The target is an ArsR/SmtB family transcription factor from Deinococcus malanensis, possibly a single domain of the full protein. Its binding site is helical, combining a stretch near the N-terminus with another near the C-terminus, and the binder is a 68-residue miniprotein that faces it with two helices.

Target sequence: MSPAVHHDVLRALADPTRQQILEVLLQAEEARRRGECFAGTISQALGLSQPTISHHMKVLVDAGLISAKKKGTSVYYCLSHQGFQVLHDHLAPYLTATSESKETT

Starting binder: SLSKKEIKKARRGYFSDIIQLLLALPDIRERMEEEGESGEAEAEKARVEKALAAALSEYRFLSRILNQ

A model of the two together, with the target as the first chain:
Amino acid sequence: MSPAVHHDVLRALADPTRQQILEVLLQAEEARRRGECFAGTISQALGLSQPTISHHMKVLVDAGLISAKKKGTSVYYCLSHQGFQVLHDHLAPYLTATSESKETT
Amino acid sequence: SLSKKEIKKARRGYFSDIIQLLLALPDIRERMEEEGESGEAEAEKARVEKALAAALSEYRFLSRILNQ
Repeated sequence: MSPAVHHDVLRALADPTRQQILEVLLQAEEARRRGECFAGTISQALGLSQPTISHHMKVLVDAGLISAKKKGTSVYYCLSHQGFQVLHDHLAPYLTATSESKETT
Repeated sequence: SLSKKEIKKARRGYFSDIIQLLLALPDIRERMEEEGESGEAEAEKARVEKALAAALSEYRFLSRILNQ
């Protein structure tokens, strides 16, 4: 495990507001895959000011959890594989260790 | 029964626990290297890893409820 990469992704994920931002982005992604409209913005969904949102987005981008993409003259954010692969790699030993054991109580 | 909103909040709590437990491991590993192969840092690592497995189980359980 790489300690420096650990801390960047894990510290980005430790903040409850950033967790909620990622949930909103995931809901938007899932709606799009189903051919549905997702009518919310992160500002509307979470009641946050634009400077606060911009700060959190920078932290998530720097950790590789989201990426910024251009659509015409607008910028939007989508989930990014890199950071979630890091999280998965941290969890993989524990996922493997518990996959063949079942709690009966 | 709990609402979806309440279940999501509980799951987020276990996610936060998982992240904090993962963040604790580098400090424990550093102490194991400084102390040699002492039992105290190794015992703490085992407790953290046990707590991590338990929180993962709870997170997975709540995720199954939300996806039914």

All structures and effects described here are computational predictions, judged at the interface, and none is measured. Each round edits the binder's parent sequence, meaning the best design so far.

The first round makes R31K in the binder's first helix, where Arg31 has no steady contact with the target. Predicted affinity stays level with the parent sequence, which is retained. Lys31 is no more involved, as might be expected when one positive side chain replaces another away from the interface.

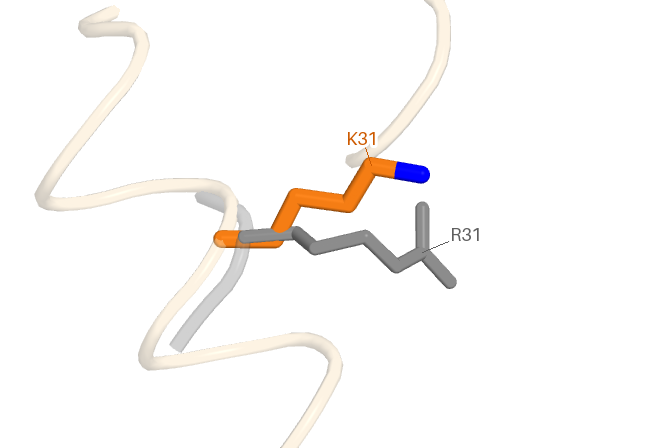
R31K, with the old side chain gray and the new one orange; target residues, blue in these close-ups, are too distant to appear here. These views use one predicted model apiece and draw its polar contacts as dashes; the text counts only contacts that most of the models share.

Next come L23I, P26L, A41L and A53I together. In the first helix, Leu23 rests on target Leu10 and Pro26 on target His7; in the second, Ala41 makes no lasting contact and Ala53 grazes target Thr98. With these in place, the target is predicted to be engaged better, and this becomes the parent sequence. Ile23 keeps target Leu10, Leu26 spreads across target His6, His7 and His90, and Ile53 lies against target Tyr94 and Thr98, while Leu41 stays out of contact. Binder Asp27 gains a hydrogen bond to target His7, though binder Leu56 loses target Leu91. Broader nonpolar coverage and the removal of a helix-straining proline plausibly help, but no single edit can be credited.

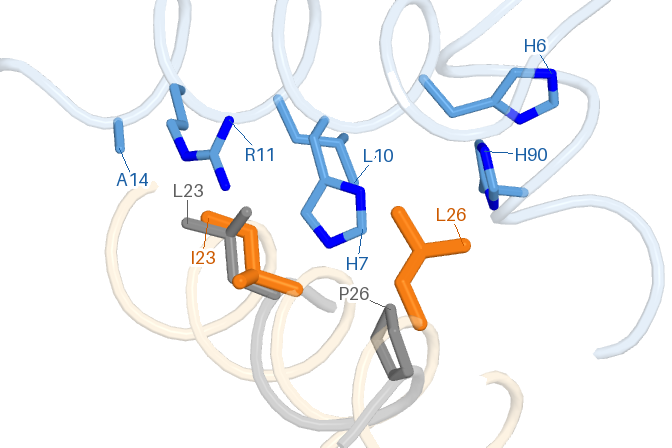
L23I and P26L with target His6, His7, Leu10, Arg11, Ala14 and His90.

S57R replaces a second-helix serine that only brushes target Thr98. Set against the parent sequence, its modelled binding is indistinguishable, and the edit is not kept. Arg57 does lean on that threonine, but the contact is probably too peripheral to matter.

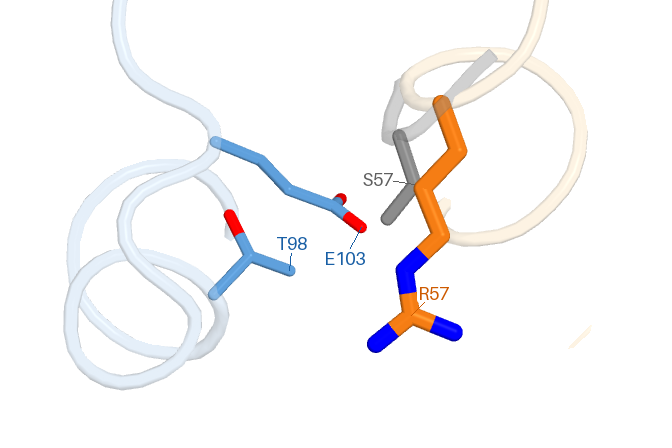
S57R with target Thr98 and Glu103.

L21N changes a first-helix leucine with no steady target contact. The variant's predicted affinity comes out ahead, and the edit is carried forward. Asn21 also stays clear of the target, but binder Ser16 gains a hydrogen bond to the backbone of target Ala14. The effect may be an indirect adjustment of the helix; the contacts at position 21 do not explain it.

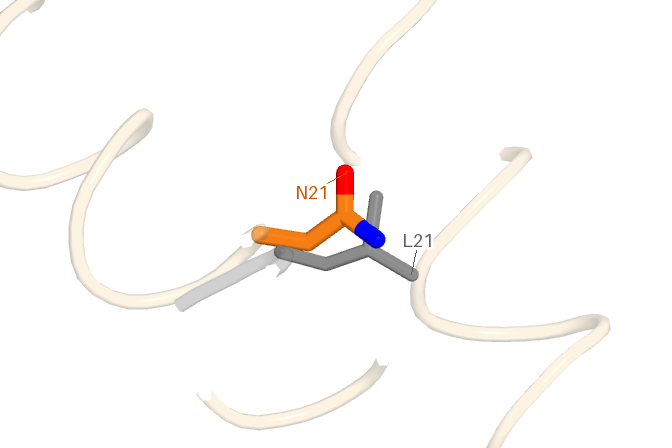
L21N, with no target residue near enough to draw.

The following round combines I23V, E49D, I53A and R64I. In the parent sequence, Ile23 touches target Leu10 and Arg11, Glu49 packs against and hydrogen-bonds to target Tyr94, Ile53 covers target Tyr94 and Thr98, and Arg64 has no regular partner. Computed affinity falls sharply, and the set is discarded. Asp49 preserves the tyrosine contacts and Ile64 touches nothing, but Val23 gives up target Arg11 and Ala53 loses both partners. Lost packing at 23 and 53 is a likely cause, though neither edit is isolated.

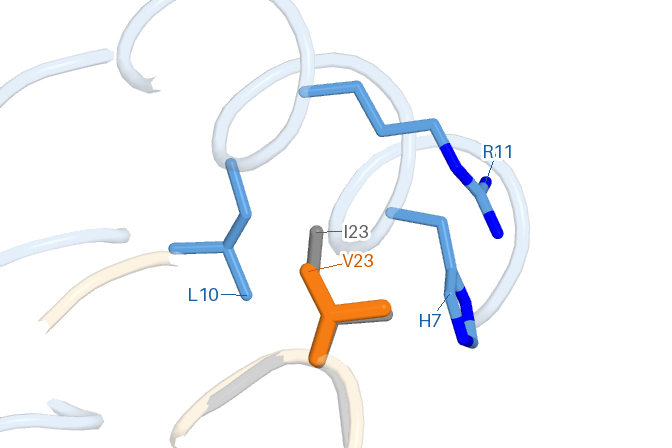
I23V with target His7, Leu10 and Arg11.

S16I, I19M, I23M and L26N all lie along the first helix. Ser16 hydrogen-bonds to target Gln19 and the Ala14 backbone, and Ile19 sits on target Leu10, Leu13 and Ala14. Ile23 meets target Leu10 and Arg11, and Leu26 meets target His6, His7, Leu10 and His90. The variant is predicted to engage the target about as well as the parent sequence, which stands. Ile16 trades hydrogen bonds for packing on target Ala14 and Pro16. Both methionines keep the old contacts, and Met19 also reaches target Leu87, which binder Phe15 loses. Asn26 touches target His7 and hydrogen-bonds to target His90. Gains and losses may be cancelling.

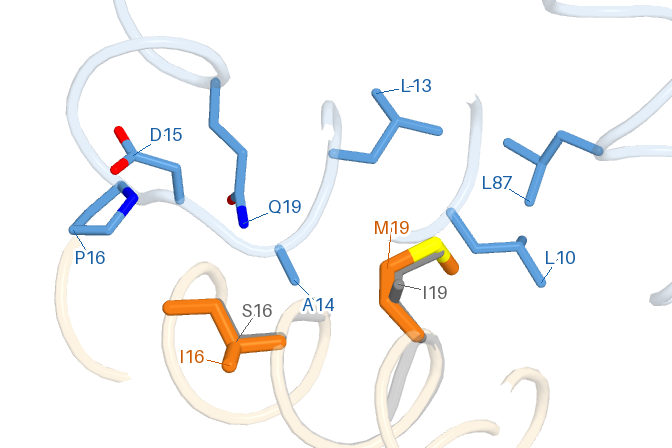
I19M and S16I with target residues including Leu10, Leu13, Ala14, Pro16, Gln19 and Leu87.

Another set is F15S, I19V, L26F and L52E. Phe15 lies against target Leu13, Gln19 and Leu87, Ile19 and Leu26 have the contacts just described, and Leu52 rests on target Tyr94. Modelled binding proves far inferior, so none is kept. Ser15 retains only a hydrogen bond to target Gln19, while binder Ser16 loses its own. Val19 keeps its partners, Phe26 touches target Pro3, His7 and His90, and both Glu52 and binder Leu22 meet target Tyr94. Stripping nonpolar surface from 15 and placing a charge at 52 are both plausible culprits.

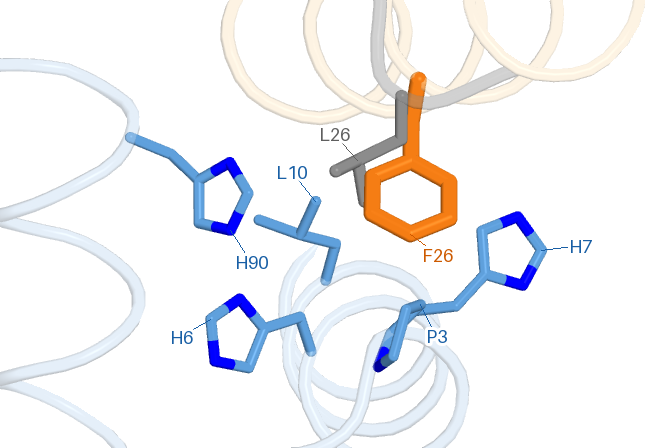
L26F with target Pro3, His6, His7, Leu10 and His90.

L52R alters only the second-helix leucine on target Tyr94. Its predicted affinity comes out far behind, and Leu52 stays. The variant cannot be placed on the target with confidence, so its contacts are unknown. The position probably needs a nonpolar side chain against the ring, a reading consistent with the earlier variant carrying Glu52.

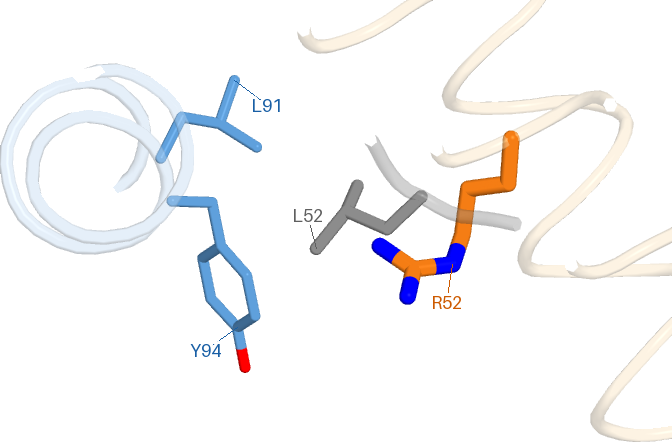
L52R with target Leu91 and Tyr94.

A10M enlarges a first-helix alanine that has no steady target contact. Expected affinity holds level, and the parent sequence is unchanged. Met10 finds no partner either, so its extra bulk apparently goes unused.

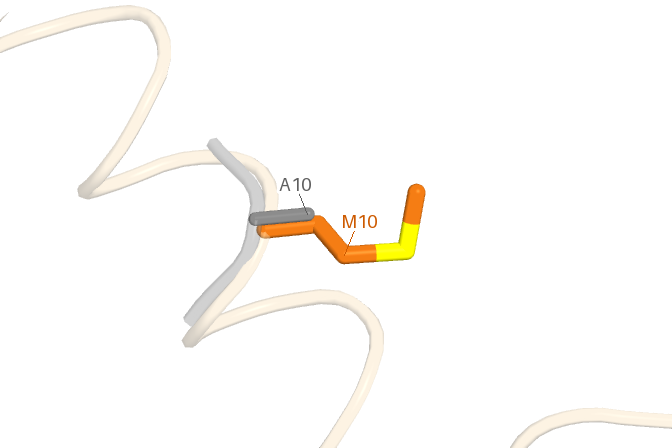
A10M, with no target residue within drawing range.

L22Y edits a first-helix leucine lodged among target Leu10, His90 and Leu91. With tyrosine there, the target is predicted to be engaged much worse, and the edit is dropped. Tyr22 keeps those partners, adds target Tyr94 and hydrogen-bonds to target His90, while binder Ile18 packs against target Leu91. However, binder Leu26 loses target His6 and His90, and binder Asp27 loses its bond to target His7. The larger ring seems to make its contacts at its neighbours' expense.

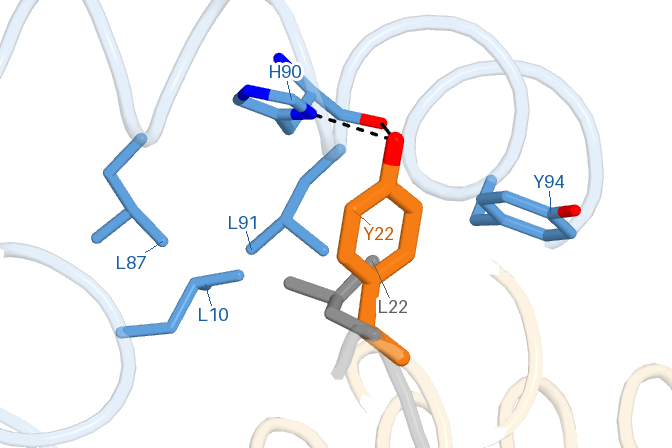
L22Y with target Leu10, Leu87, His90, Leu91 and Tyr94.

F61L changes a second-helix phenylalanine that makes no lasting target contact. Computed binding is hard to tell from that of the parent sequence, which remains. Leu61 is likewise unengaged, suggesting that this position lies outside the working interface.

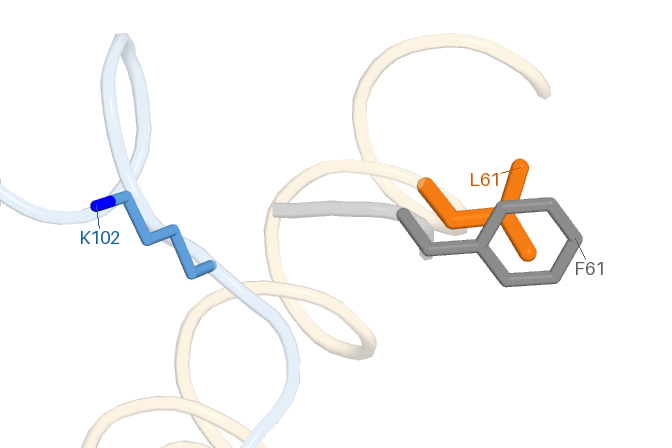
F61L with target Lys102.

R12H, I19E, L52I and I53S arrive together. Arg12 lies along target Gln19, Gln20 and Glu23, forming a salt bridge with the last. Ile19 covers target Leu10, Leu13 and Ala14, Leu52 and Ile53 share target Tyr94, and Ile53 also meets target Thr98. Predicted affinity ends up far behind, and the set is rejected. No reliable bound arrangement emerges. A carboxylate facing the target's leucines could be costly, as could the shorter side chains at 12 and 53, but their effects cannot be separated.

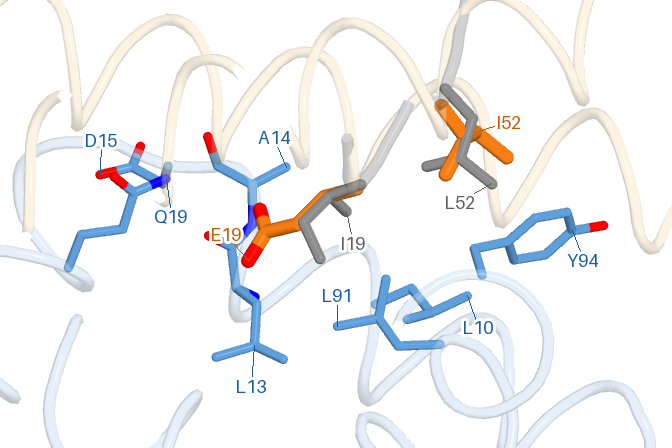
I19E and L52I laid onto the earlier design's pose, with target residues including Leu10, Leu13, Ala14, Leu91 and Tyr94.

I19A trims the binder isoleucine on target Leu10, Leu13 and Ala14. Predicted affinity rises, and this variant becomes the parent sequence. Ala19 touches only target Ala14, but binder Ser16 now packs there too, and the backbone of binder Arg12 hydrogen-bonds to target Gln19. A small, helix-favoring residue may let the helix settle more closely. Larger side chains can fit, as the variant with Met19 shows, but their bulk appears unnecessary.

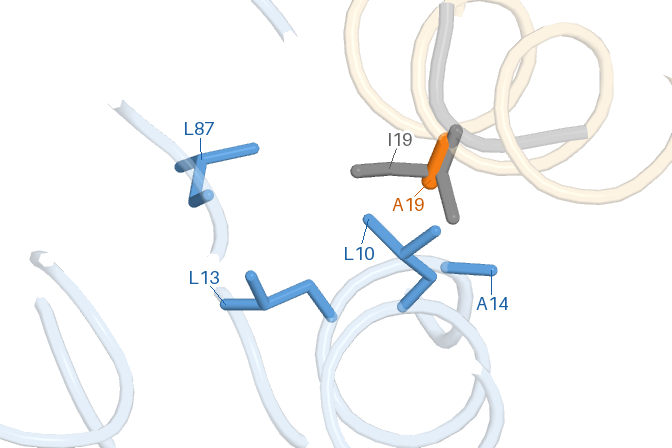
I19A with target Leu10, Leu13, Ala14 and Leu87.

L56R replaces a second-helix leucine lying on target Tyr94 and Leu95. With it in place, modelled engagement is far worse, and the leucine is retained. Arg56 hydrogen-bonds to target Thr98 and the binder shifts, bringing its Arg12 onto target Pro16 and its Leu26 onto target Tyr94. Binder Phe15 loses target Leu87, Leu22 loses target His90, and Glu49 loses its bond to target Tyr94. A charge on this nonpolar patch probably unseats both helices.

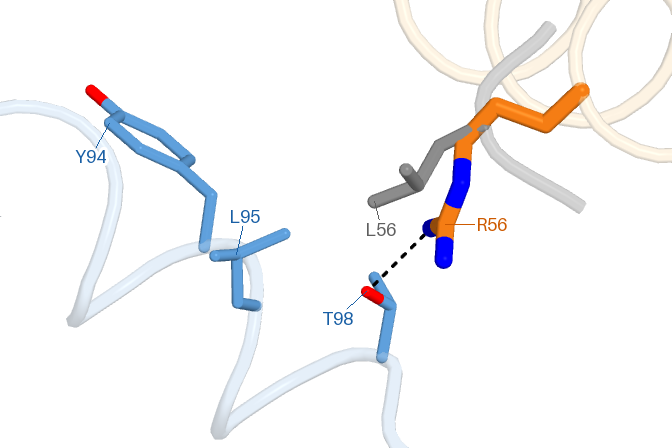
L56R with target Tyr94, Leu95 and Thr98.

F15N, I18Y, L26T and D27R form another first-helix group. Phe15 contacts target Leu13, Gln19 and Leu87, and Ile18 grazes target Leu91. Leu26 spans target His6, His7, Leu10 and His90, and Asp27 hydrogen-bonds to target His7. Predicted binding is greatly inferior to that of the parent sequence, which stands. The model finds no convincing placement. Reduced nonpolar packing at 15 and 26 may contribute, as may crowding at 18 or charge reversal at 27.

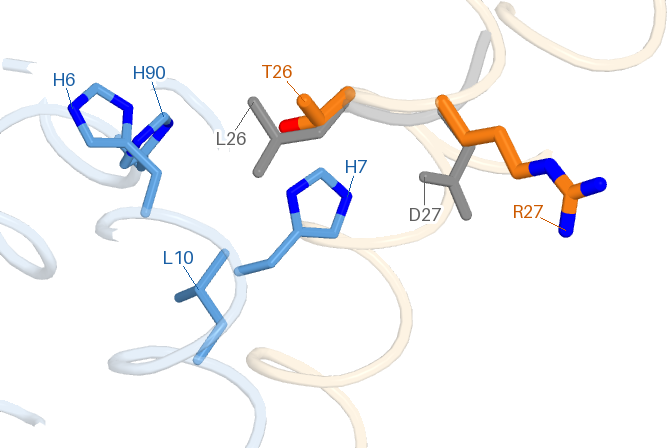
L26T and D27R laid onto the earlier design's pose, with target His6, His7, Leu10 and His90.

R12Q edits the binder arginine that packs along target Gln19 and Gln20, bonds to the former through its backbone, and pairs with target Glu23. Computed affinity comes out behind, and the edit is not adopted. Gln12 merely skims target Pro16, Gln19 and Gln20, and the salt bridge is gone. Glutamine is probably too short to hold this edge of the site.

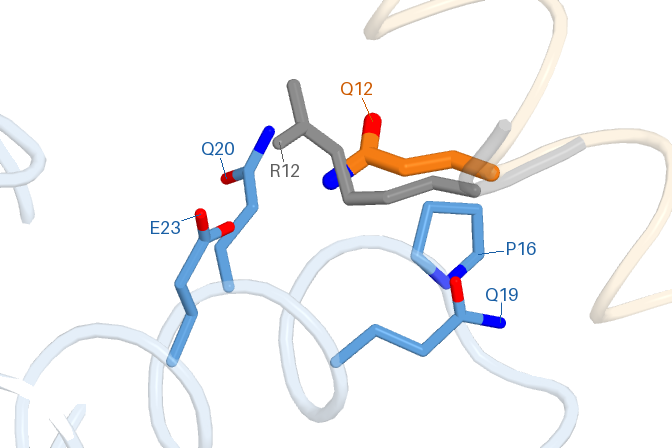
R12Q with target Pro16, Gln19, Gln20 and Glu23.

R12Y replaces the same arginine, with its contacts to target Gln19, Gln20 and Glu23. Predicted affinity stays level, and the parent sequence is kept. Tyr12 packs against all of these and target Pro16, preserves the backbone bond, and hydrogen-bonds to target Glu23, which gains a salt bridge from binder Arg11. Reach and a polar tip thus seem to matter more than charge at 12 itself, although the neighbouring arginine may be compensating.

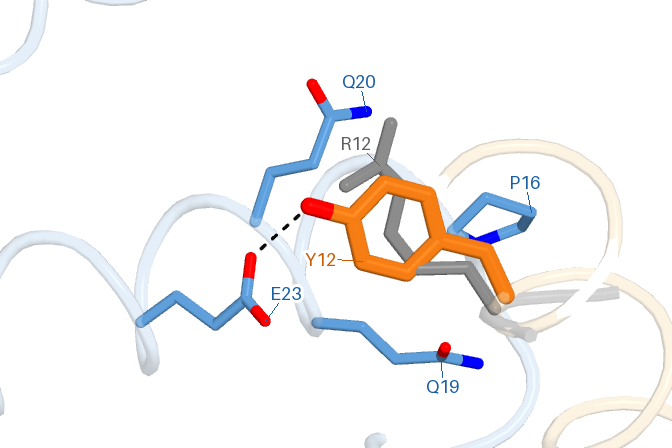
R12Y with target Pro16, Gln19, Gln20 and Glu23.

F15L shrinks the binder residue on target Leu13, Gln19 and Leu87. The target is expected to be engaged about equally well, and Phe15 stays. Leu15 touches only target Gln19, so the ring's other contacts appear dispensable. Nonpolar character may still matter, since serine and asparagine here occur in much poorer variants, though always alongside other edits.

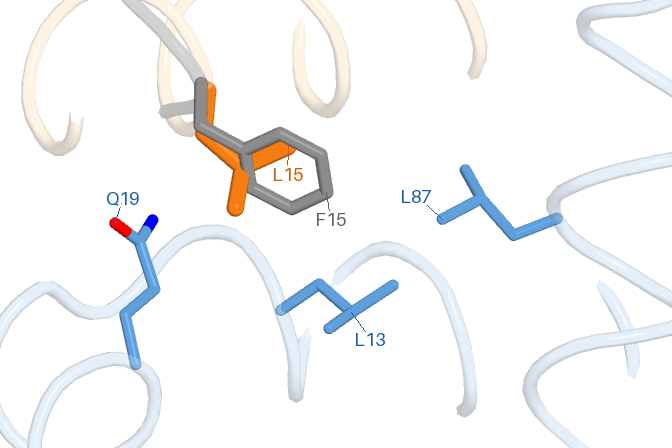
F15L with target Leu13, Gln19 and Leu87.

D27N neutralizes the binder aspartate that hydrogen-bonds to target His7. Modelled binding is indistinguishable from that of the parent sequence, and the edit is not carried forward. Asn27 makes the same bond, which suggests that the charge is not required.

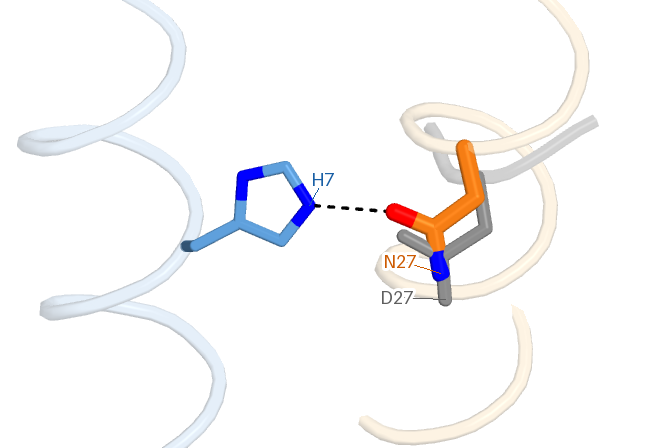
D27N with target His7.

The best design overall is the parent sequence established by I19A, which also carries L21N, L23I, P26L, A41L and A53I. It has a confidently modelled interface and is predicted to bind far better than the starting binder.

Final binder: SLSKKEIKKARRGYFSDIAQNLIALLDIRERMEEEGESGELEAEKARVEKALIAALSEYRFLSRILNQ

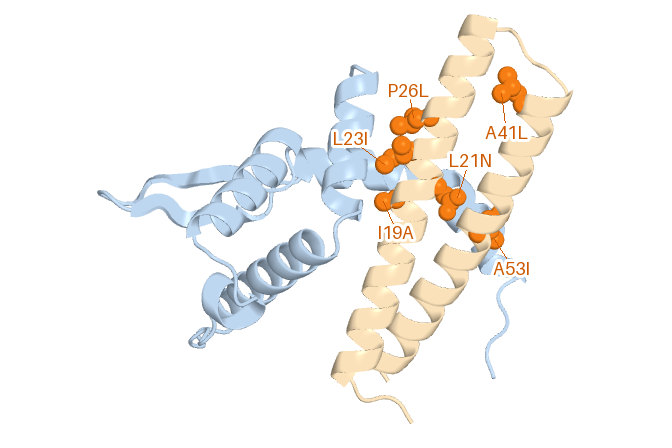
The final complex, with the target pale blue, the binder pale orange and side chains that differ from the start as orange spheres.

For this target, the predictions favor a nonpolar core with polar contacts around its rim. On the binder's first helix, that means leucine at 22 among target Leu10, His90 and Leu91, a small alanine at 19 against target Ala14, and phenylalanine or leucine at 15. Ile23 and Leu26 extend the surface toward the target's N-terminal histidines, although methionine and asparagine at those positions are tolerated within a larger set of edits. On the second helix, the predictions favor aliphatic side chains at 52, 53 and 56 around target Tyr94, Leu95 and Thr98, with the clearest evidence at 52 and 56.

At the rim, binder position 12 suits a long side chain able to bond to target Glu23, either arginine or tyrosine, and position 27 accepts aspartate or asparagine facing target His7. Binder Ser16, Glu49 and Arg60 supply further hydrogen bonds, though none is tested alone. Asn21 is worth keeping despite making no direct contact, whereas the edits at 10, 31, 57 and 61 offer no predicted gain. The changes to avoid are charge at 52 or 56, a bulky ring like tyrosine at 22, a side chain at 12 that falls short of target Glu23 and, more tentatively, small polar residues at 15.